# Fitting an antibody to aminoglycoside 6-adenylyltransferase

How does an antibody grip a surface that is partly greasy and partly polar? This site on aminoglycoside 6-adenylyltransferase combines a helix mixing hydrocarbon with charge, a strand with backbone hydrogen-bonding groups, and a largely polar loop. A binder must cover the hydrocarbon without stranding polar groups away from water.

Target sequence: MRSEQEMLELIVHTAKDNDHIRAAMINGSRVNPNAQRDIFQDFDIIYFVTDIDSFTNDHTWIERFGEIMILQMPEAMGDPPATNDGHFAYLMQFMDGNRIDLTLFSLAKLSEF

Starting antibody variable domains: VH: EVQLVESGGGLVKPGGSLKLSCTASGFTFSNYEMSWVRQTPEKRLEWVAFIDPDGSDAYYPDTVKGRFTISRDNAENTLYLQMSSLKSEDTAIYYCARESNNAFDYWGLGTTLTVSS VL: DIQMTQSPSSLSASLGGRVTITCKASQDVILYLAWYQHKPGKGPRLLIHYALLLHPGIPSRFSGSGSGRDYSFSISNLEPEDVATYYCLQTQTASSFGAGTKLELK

Modelled complex:
Amino acid sequence: MRSEQEMLELIVHTAKDNDHIRAAMINGSRVNPNAQRDIFQDFDIIYFVTDIDSFTNDHTWIERFGEIMILQMPEAMGDPPATNDGHFAYLMQFMDGNRIDLTLFSLAKLSEF
Amino acid sequence: EVQLVESGGGLVKPGGSLKLSCTASGFTFSNYEMSWVRQTPEKRLEWVAFIDPDGSDAYYPDTVKGRFTISRDNAENTLYLQMSSLKSEDTAIYYCARESNNAFDYWGLGTTLTVSS
Amino acid sequence: DIQMTQSPSSLSASLGGRVTITCKASQDVILYLAWYQHKPGKGPRLLIHYALLLHPGIPSRFSGSGSGRDYSFSISNLEPEDVATYYCLQTQTASSFGAGTKLELK
Repeated sequence: MRSEQEMLELIVHTAKDNDHIRAAMINGSRVNPNAQRDIFQDFDIIYFVTDIDSFTNDHTWIERFGEIMILQMPEAMGDPPATNDGHFAYLMQFMDGNRIDLTLFSLAKLSEF
Repeated sequence: EVQLVESGGGLVKPGGSLKLSCTASGFTFSNYEMSWVRQTPEKRLEWVAFIDPDGSDAYYPDTVKGRFTISRDNAENTLYLQMSSLKSEDTAIYYCARESNNAFDYWGLGTTLTVSS
Repeated sequence: DIQMTQSPSSLSASLGGRVTITCKASQDVILYLAWYQHKPGKGPRLLIHYALLLHPGIPSRFSGSGSGRDYSFSISNLEPEDVATYYCLQTQTASSFGAGTKLELK
């Protein structure tokens, strides 16, 4: 079981080390800093990116987050599939019990307005 | 644009009371955790109160616990700090701060409280 | 109850130069660390959050590094508007600030 520290370091360094990721919003399962923490952690993440296709053309980049038990990609699974909406989500349940809900949000689509 | 405007500071004698206000605009106030942070005359920054988005939970450091009460009115986009039993060490500039990404991402300009006999 | 030891308390540097400020936490703060710029008459300005990540709109000449208990903040290519007091903040538990570093230009 990866700790909160291990998960947070992975999430933050992924954003720091990729020039396509220009900002991040990291909303972990930490609800109350004085409360006891659950051993299973949910991380809700937004990466604000220059271009979504640089990530979604090959989904294997998400394997850096760990060994995935269940992967859902709502925009790829819809009818019709969502494209060019300015966002794309990876909902990842890992073998160790951790979960990351990651949304890519395109800065290029917003700046066109 | 995010704006936070504090008011209500002034001169108070030790043991007195005062209520600060902070009016928020440019964002959905009810979605955000809010804090009060003060800067002492020695230029130290100290967190003094935290409140969750719906106002149901609040937290304080031991230095002010029992004397300060943070509250919010989400219909009026206003944050409050009720201070009582004021001491000379409470003299500071008081800032309203919005919490996001486990940091205070926007602050007001502050309002000054002076506690002096 | 996490104490933040920030150093130095003040420094002077030349335009175009580089400075580094450090913060050491009494306990592991696991990247729950931010850096602020504060000028008289204004509210503090968030520069870096999660120890490493620039806040949107902040120039890349500001940078952060570190992990665990030991964190650093650097400004490269110093400009006149960088004259300010800088603070670290931990938000791991019960938020606390470093004592501040006053930066002046020579």

All structures and binding outcomes here are computed predictions, not measurements. Numbering runs sequentially along each chain. Antibody residues are marked heavy-chain or light-chain, and the partners they touch belong to the target. Each variant is compared with the working design, the best so far.

## Light-chain Leu31 to Lys and Pro56 to Leu

Light-chain Leu31, in CDR-L1, rests on the target helix at Leu8, Glu9 and Val12, while light-chain Pro56, in CDR-L2, grazes Ala23. Can lysine and leucine take over?

The modelled interface deteriorates sharply, and no reliable pose emerges. Lysine might complement Glu9, but its charge probably suits the neighboring hydrocarbon poorly.

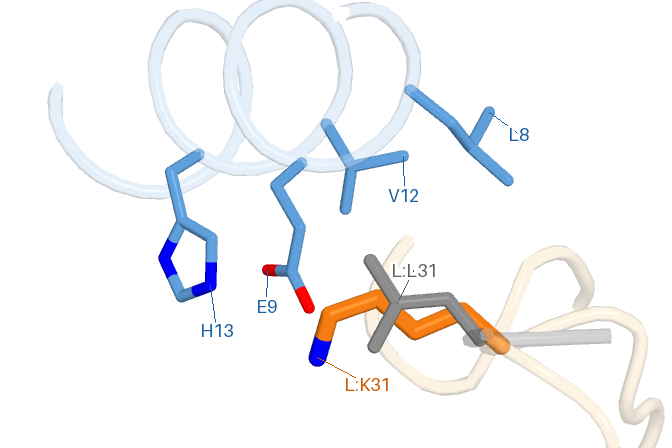
Light-chain Leu31 to Lys beside Leu8, Glu9 and Val12, with the old side chain gray, the new orange and target residues blue. Dashes in these pictures mark polar contacts in a single prediction; some don't hold up in repeat predictions, and the text doesn't count them.

## Heavy-chain Glu99 to Gln; light-chain Asp28 to Asn and Leu31 to Thr

Heavy-chain Glu99 brushes Arg30, light-chain Asp28 brushes Gln5, and light-chain Leu31 covers the helix. What follows from neutralizing two acids and shortening the leucine?

The calculation strongly disfavors this variant and cannot place it convincingly. Threonine may cover too little, though the lost charges could also matter.

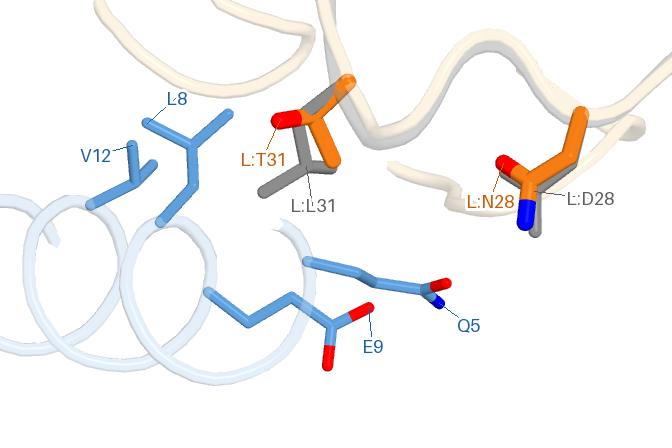
Light-chain Leu31 to Thr and Asp28 to Asn, overlaid on the earlier pose near Gln5, Leu8 and Val12.

## Light-chain Tyr50 to Arg, Leu53 to Thr and Pro56 to Ser

Light-chain Tyr50 contacts Leu8, Val12 and Ile26, hydrogen-bonding to the Ile26 backbone. Light-chain Leu53 meets Val12, Ala15 and Lys16, and light-chain Pro56 skims Ala23. Would a more polar CDR-L2 fit?

Binding is far less likely, by the model, with no dependable pose. These replacements probably remove too much hydrophobic cover from helix and strand.

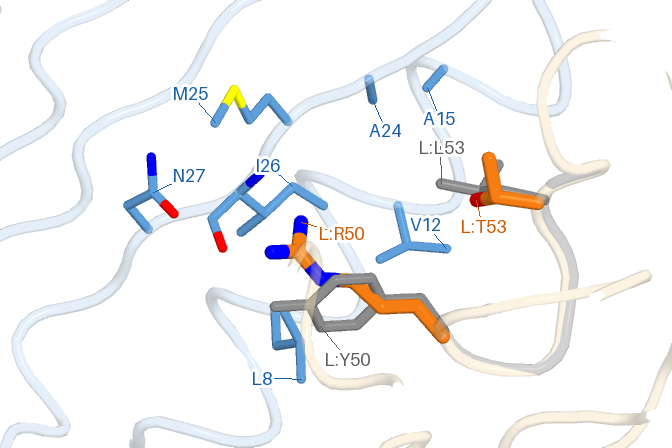
Light-chain Tyr50 to Arg and Leu53 to Thr, overlaid on the earlier pose near Val12, Ala15 and Ile26.

## Heavy-chain Asn101 to Asp; light-chain Leu52 to Met and Thr91 to Ala

Heavy-chain Asn101, in CDR-H3, hydrogen-bonds to the backbone of Ala24 and Ile26. Light-chain Leu52 touches Val12 and His13, and light-chain Thr91 grazes Arg30. How much do these modest replacements matter?

The modelled interface is about as good as before, so the working design stays. Aspartate loses both bonds, but methionine reaches Lys16 and alanine's backbone bonds to Arg37, perhaps compensating.

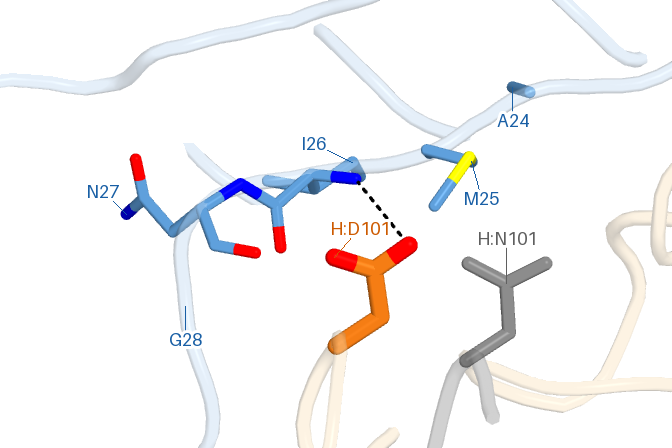
Heavy-chain Asn101 to Asp beside Ala24, Met25 and Ile26.

## Light-chain His49 to Leu, Leu54 to Trp and Thr93 to Asp

Light-chain His49, a framework residue, brushes Ala24, and light-chain Thr93 brushes Pro33. Light-chain Leu54 has no lasting contact. Is there room for a large ring?

The modelled interface improves, and all three replacements enter the working design. Tryptophan lies against Ala23 and forms a backbone-to-backbone hydrogen bond with Ala24. This strand contact plausibly helps, since the other two still touch only lightly.

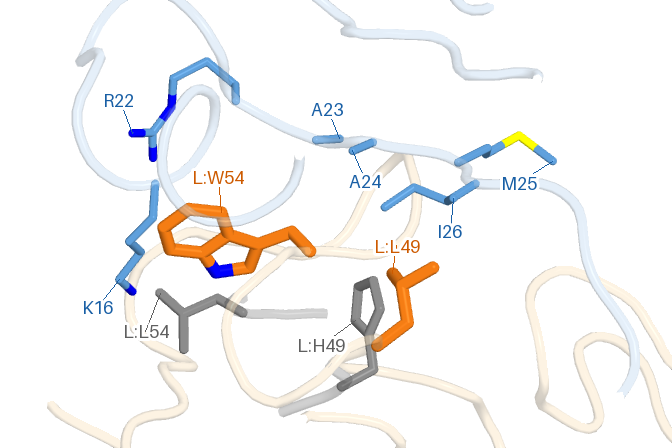
Light-chain Leu54 to Trp and His49 to Leu near Ala23, Ala24 and Met25.

## Heavy-chain Glu99 to Phe; light-chain Ile30 to Phe and Leu52 to Glu

Heavy-chain Glu99 now bonds to Ser29 and touches Val31. Light-chain Ile30 meets Gln5, and light-chain Leu52 spans Val12, His13 and Lys16. How do two rings and an acid fare?

The calculation favors the trio, which is carried forward. Heavy-chain Phe99 and Phe50 settle against Pro33, and heavy-chain Asn101 gains bonds to Asn27. Light-chain Phe30 keeps Gln5, while light-chain Glu52 keeps Val12 and Lys16. Aromatic rings suit proline, but no replacement earns sole credit.

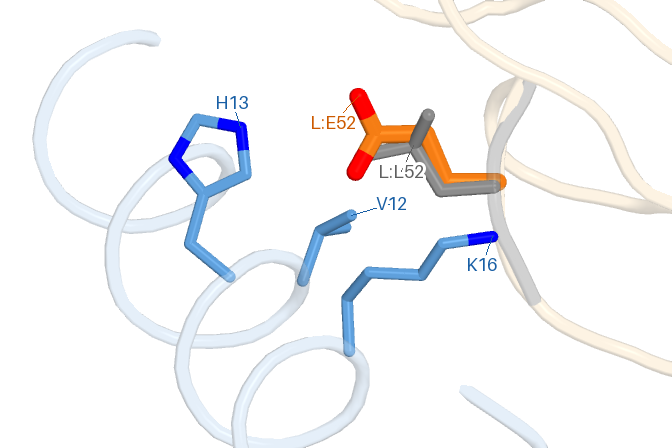
Light-chain Leu52 to Glu beside Val12, His13 and Lys16.

## Heavy-chain Asn102 to Asp and light-chain Ala94 to Met

Heavy-chain Asn102 skims Arg30, and light-chain Ala94, in CDR-L3, shares a backbone hydrogen bond with Pro33. What do added charge and length bring?

This variant is less likely to bind, by the model. Aspartate bonds to Ser29 and methionine touches Asn34, but the Pro33 bond disappears, as do heavy-chain Asn101's bonds to Asn27. The losses apparently outweigh the gains.

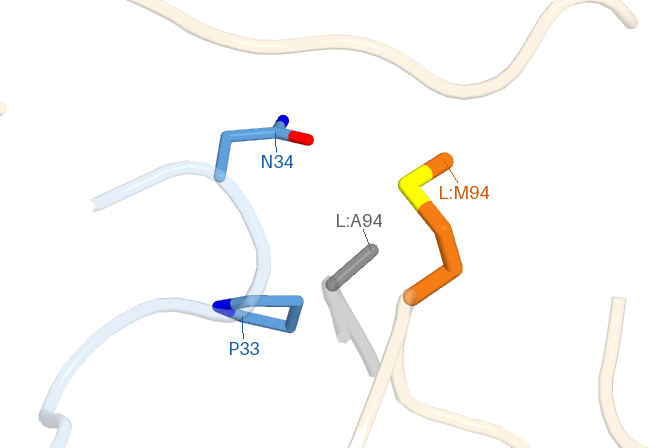
Light-chain Ala94 to Met near Pro33 and Asn34.

## Heavy-chain Asn101 to Asp and light-chain Trp54 to Pro

Heavy-chain Asn101 bonds to Ile26 and Asn27, and light-chain Trp54 to Ala24. Can both strand contacts change together?

The modelled interface deteriorates severely, leaving no trustworthy pose. Proline lacks a backbone NH, and aspartate lacks asparagine's side-chain donor. Aspartate was tolerated earlier, so proline or the combination is the likelier cause.

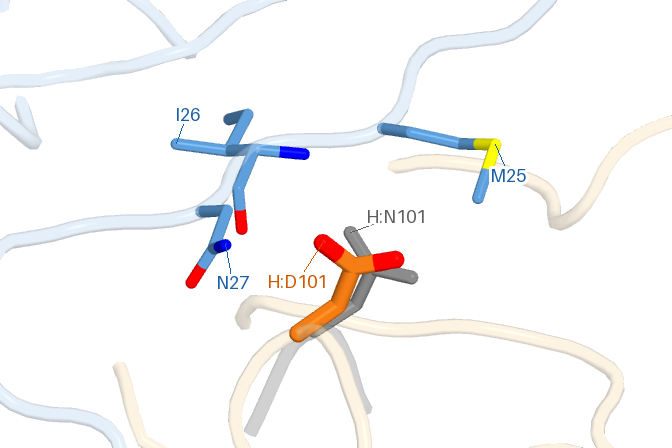
Heavy-chain Asn101 to Asp against Met25, Ile26 and Asn27.

## Heavy-chain Phe50 to Gly and Asn101 to Arg; light-chain Phe30 to Met

Heavy-chain Phe50, in CDR-H2, covers Asn32 and Pro33. Heavy-chain Asn101 holds the strand, and light-chain Phe30 touches Gln5. Can side-chain bulk be redistributed?

By the model, binding becomes much less likely, and the pose is uncertain. Glycine leaves nothing to cover the loop, and arginine may be too long beside the strand.

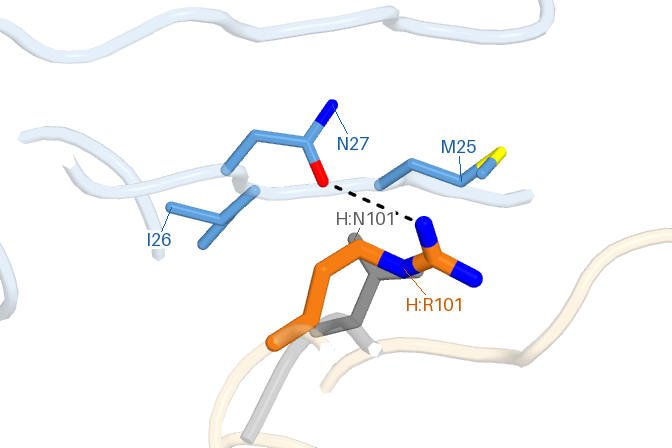
Heavy-chain Asn101 to Arg near Met25, Ile26 and Asn27.

## Heavy-chain Asn102 to Gly; light-chain Leu31 to Phe and Glu52 to Asp

Heavy-chain Asn102 grazes Arg30. Light-chain Leu31 and Glu52 share Val12, also touching Glu9 and Lys16 respectively. Do a bigger hydrophobe and a shorter acid serve?

The variant is heavily disfavored by the calculation. Aspartate forms a salt bridge with Lys16, yet both light-chain positions leave Val12, and light-chain Leu53 leaves Ala15. An exposed charge pair seemingly cannot repay the lost packing.

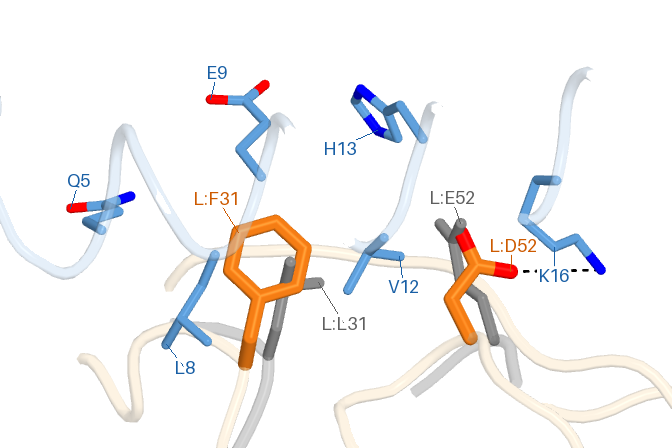
Light-chain Glu52 to Asp and Leu31 to Phe along Glu9, Val12 and Lys16.

## Light-chain Phe30 to Ser, Leu31 to Val and Thr91 to Val

Light-chain Phe30 and Leu31 cover Gln5, Glu9 and Val12, while light-chain Thr91 bonds through its backbone to Arg30. Are smaller residues enough on the helix?

The modelled interface deteriorates. Serine bonds to Gln5 and light-chain Val91 reaches Pro33, but light-chain Val31 trades Glu9 and Val12 for Leu8. Leucine's reach is probably missed.

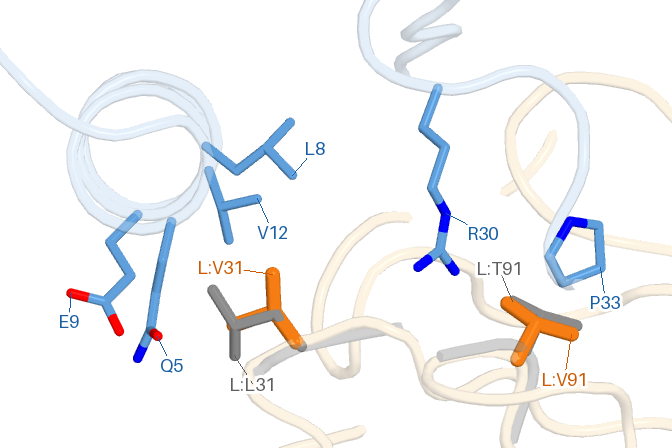
Light-chain Leu31 to Val and Thr91 to Val with Leu8, Val12 and Pro33.

## Heavy-chain Phe99 to Asn and light-chain Tyr32 to Pro

Heavy-chain Phe99 rests on Pro33, and light-chain Tyr32 bonds to Glu4 while covering Leu8. Are these rings dispensable?

The calculation disfavors their removal by a wide margin. Neither new residue keeps a stable contact, and heavy-chain Asn101 loses one bond to Asn27. Proline presumably cannot supply tyrosine's combination of broad face and hydroxyl.

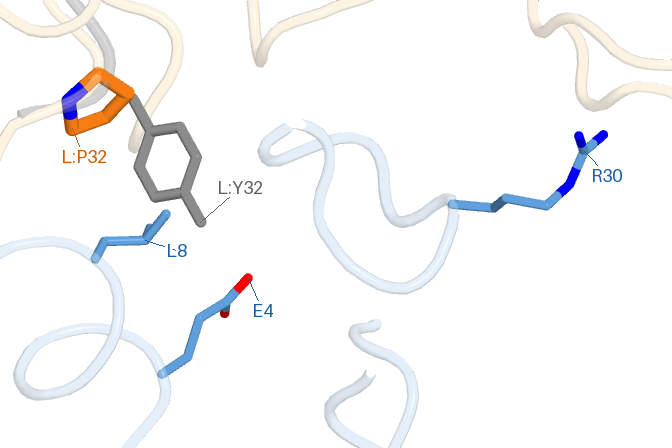
Light-chain Tyr32 to Pro near Glu4 and Leu8.

## Light-chain Leu31 to Asn and Pro56 to Thr

Light-chain Leu31 touches Glu9 and Val12, and light-chain Pro56 now nestles among Ala23, Met25, Phe48 and Leu110. Can similarly sized polar residues stand in?

Binding is much less likely, by the model, and no convincing pose is found. Both replacements bring polar groups toward hydrophobic surfaces, probably at the cost of shedding water.

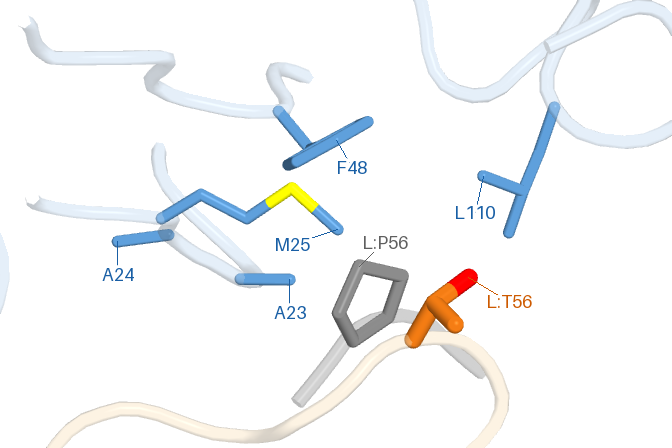
Light-chain Pro56 to Thr, overlaid on the earlier pose among Ala23, Met25, Phe48 and Leu110.

## Heavy-chain Phe50 to Tyr; light-chain Leu53 to Met and Ala94 to Gly

Heavy-chain Phe50 covers Asn32 and Pro33, and light-chain Ala94 bonds to Pro33. Light-chain Leu53 bridges helix and strand. Do close chemical relatives suffice?

The calculation disfavors them. Methionine and glycine preserve their contacts, but the new tyrosine merely brushes Asn32, and light-chain Tyr50 loses Val12. The added hydroxyl may fit the loop poorly.

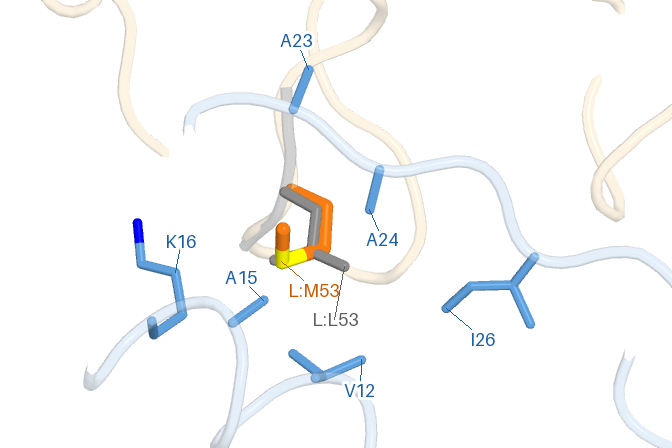
Light-chain Leu53 to Met among Val12, Ala15, Lys16 and Ala24.

## Heavy-chain Asp52 to Tyr; light-chain Glu52 to Leu and Thr91 to Phe

Heavy-chain Asp52 bonds to Asn32, light-chain Glu52 meets Val12 and Lys16, and light-chain Thr91 bonds to Arg30. What does more hydrophobic bulk do?

Binding becomes less likely, by the model. Leucine keeps glutamate's contacts, tyrosine meets Arg30, and phenylalanine's backbone bonds to Arg37. However, heavy-chain Phe99 leaves Pro33 and one Asn27 bond disappears, suggesting that the rings disturb the fit.

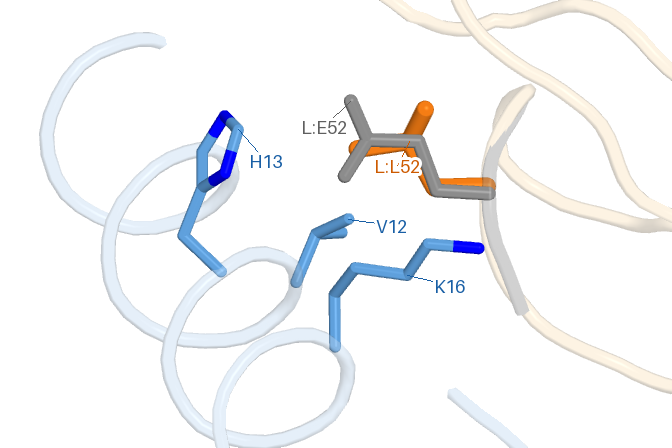
Light-chain Glu52 to Leu beside Val12 and Lys16.

## Heavy-chain Glu33 to Tyr; light-chain Phe30 to Ser and Ala94 to Met

Heavy-chain Glu33, in CDR-H1, touches Val31. Light-chain Phe30 meets Gln5, and light-chain Ala94 bonds to Pro33. What if one ring arrives as another leaves?

The calculation has no clear preference, and the working design stands. Tyrosine adds Asn32, serine only skims the helix, and methionine keeps the backbone bond. This suggests that neither serine nor methionine alone explains the earlier setbacks.

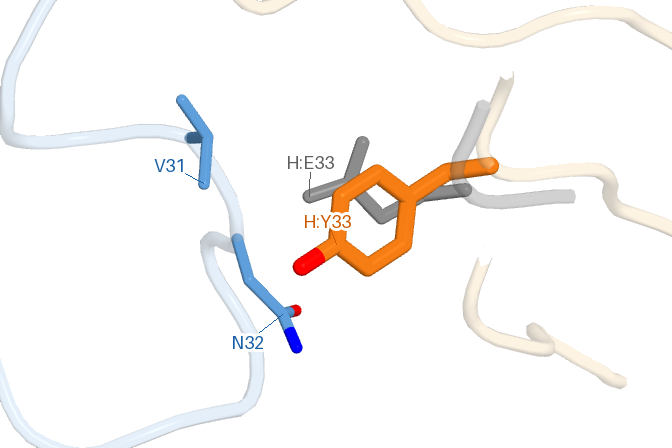
Heavy-chain Glu33 to Tyr beside Val31 and Asn32.

## Heavy-chain Asp52 to Thr and Ser100 to Gly

Heavy-chain Asp52 bonds to Asn32, while heavy-chain Ser100 grazes Asn27. What comes of removing a charge and a small side chain?

The modelled interface improves, and both replacements join the working design. Each touches the target only faintly, so their own contacts do not explain the gain. Elsewhere, light-chain Tyr32 reaches Arg37 and light-chain His55 reaches Met25, perhaps reflecting closer seating.

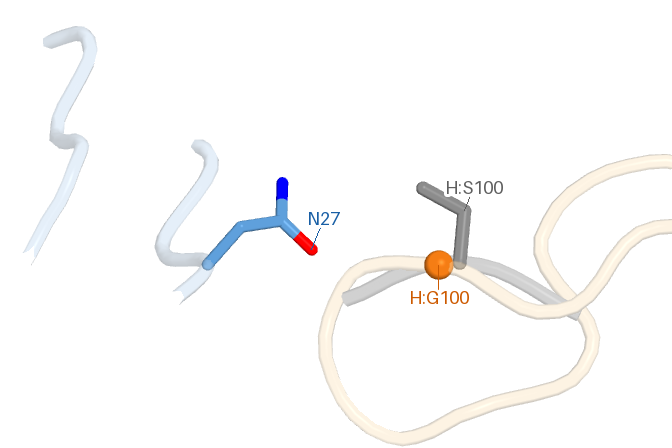
Heavy-chain Ser100 to Gly near Asn27.

## Heavy-chain Thr52 to Asp and Phe99 to Glu; light-chain Glu52 to Thr

Heavy-chain Thr52 brushes Asn32, heavy-chain Phe99 covers Pro33, and light-chain Glu52 touches Val12 and Lys16. What happens when two original acids return and another departs?

Binding is about equally likely, by the model, so nothing is adopted. Neither restored acid holds a contact, and threonine keeps only Lys16. Light-chain Phe30 gains a backbone bond to Gln5, but the contacts hardly explain this tolerance.

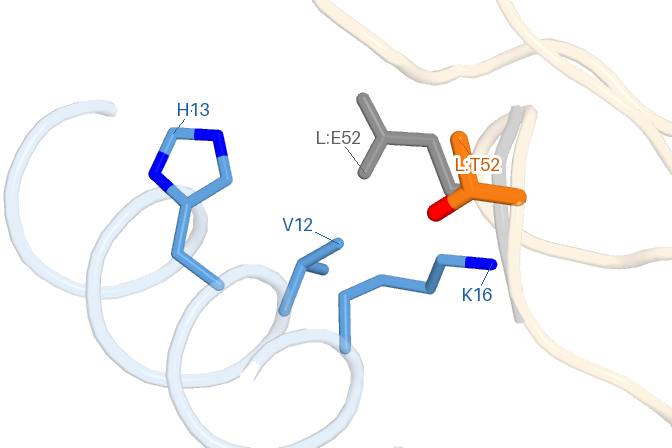
Light-chain Glu52 to Thr near Val12, His13 and Lys16.

## What this target asks of a binder

The best design carries heavy-chain Thr52, Phe99 and Gly100 with light-chain Phe30, Leu49, Glu52, Trp54 and Asp93. The calculation strongly favors it over the start and places it with confidence.

Its sequence: VH: EVQLVESGGGLVKPGGSLKLSCTASGFTFSNYEMSWVRQTPEKRLEWVAFITPDGSDAYYPDTVKGRFTISRDNAENTLYLQMSSLKSEDTAIYYCARFGNNAFDYWGLGTTLTVSS VL: DIQMTQSPSSLSASLGGRVTITCKASQDVFLYLAWYQHKPGKGPRLLILYAELWHPGIPSRFSGSGSGRDYSFSISNLEPEDVATYYCLQTQDASSFGAGTKLELK

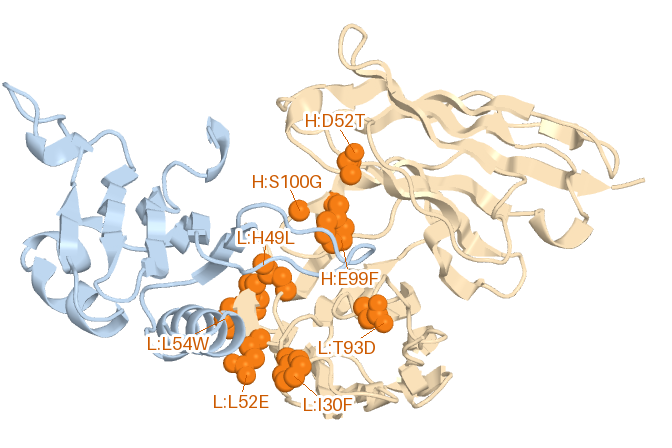
The final complex, with the target pale blue, the antibody pale orange and side chains differing from the start as orange spheres.

Because replacements came in groups, preferences at single positions remain inferences. On the target helix, the predictions favor hydrophobic cover around Leu8 and Val12 from light-chain Leu31, Tyr32, Tyr50 and Leu53, with the tyrosines also bonding to Glu4 and the Ile26 backbone. Every variant replacing light-chain Leu31 is disfavored.

Along the strand, they favor a compact amide at heavy-chain Asn101 for Ile26 and Asn27, a large ring with a free backbone at light-chain Trp54, and light-chain Pro56 in the nonpolar patch by Met25 and Phe48. At the loop, they favor heavy-chain Phe50 against Pro33 and backbone bonds from CDR-L3. Heavy-chain position 99 and light-chain positions 30 and 52 appear more forgiving.

The predictions argue against polar groups on the hydrophobic patches, proline at light-chain positions 32 and 54, and gaining a salt bridge or hydrogen bond at the expense of packing on Val12.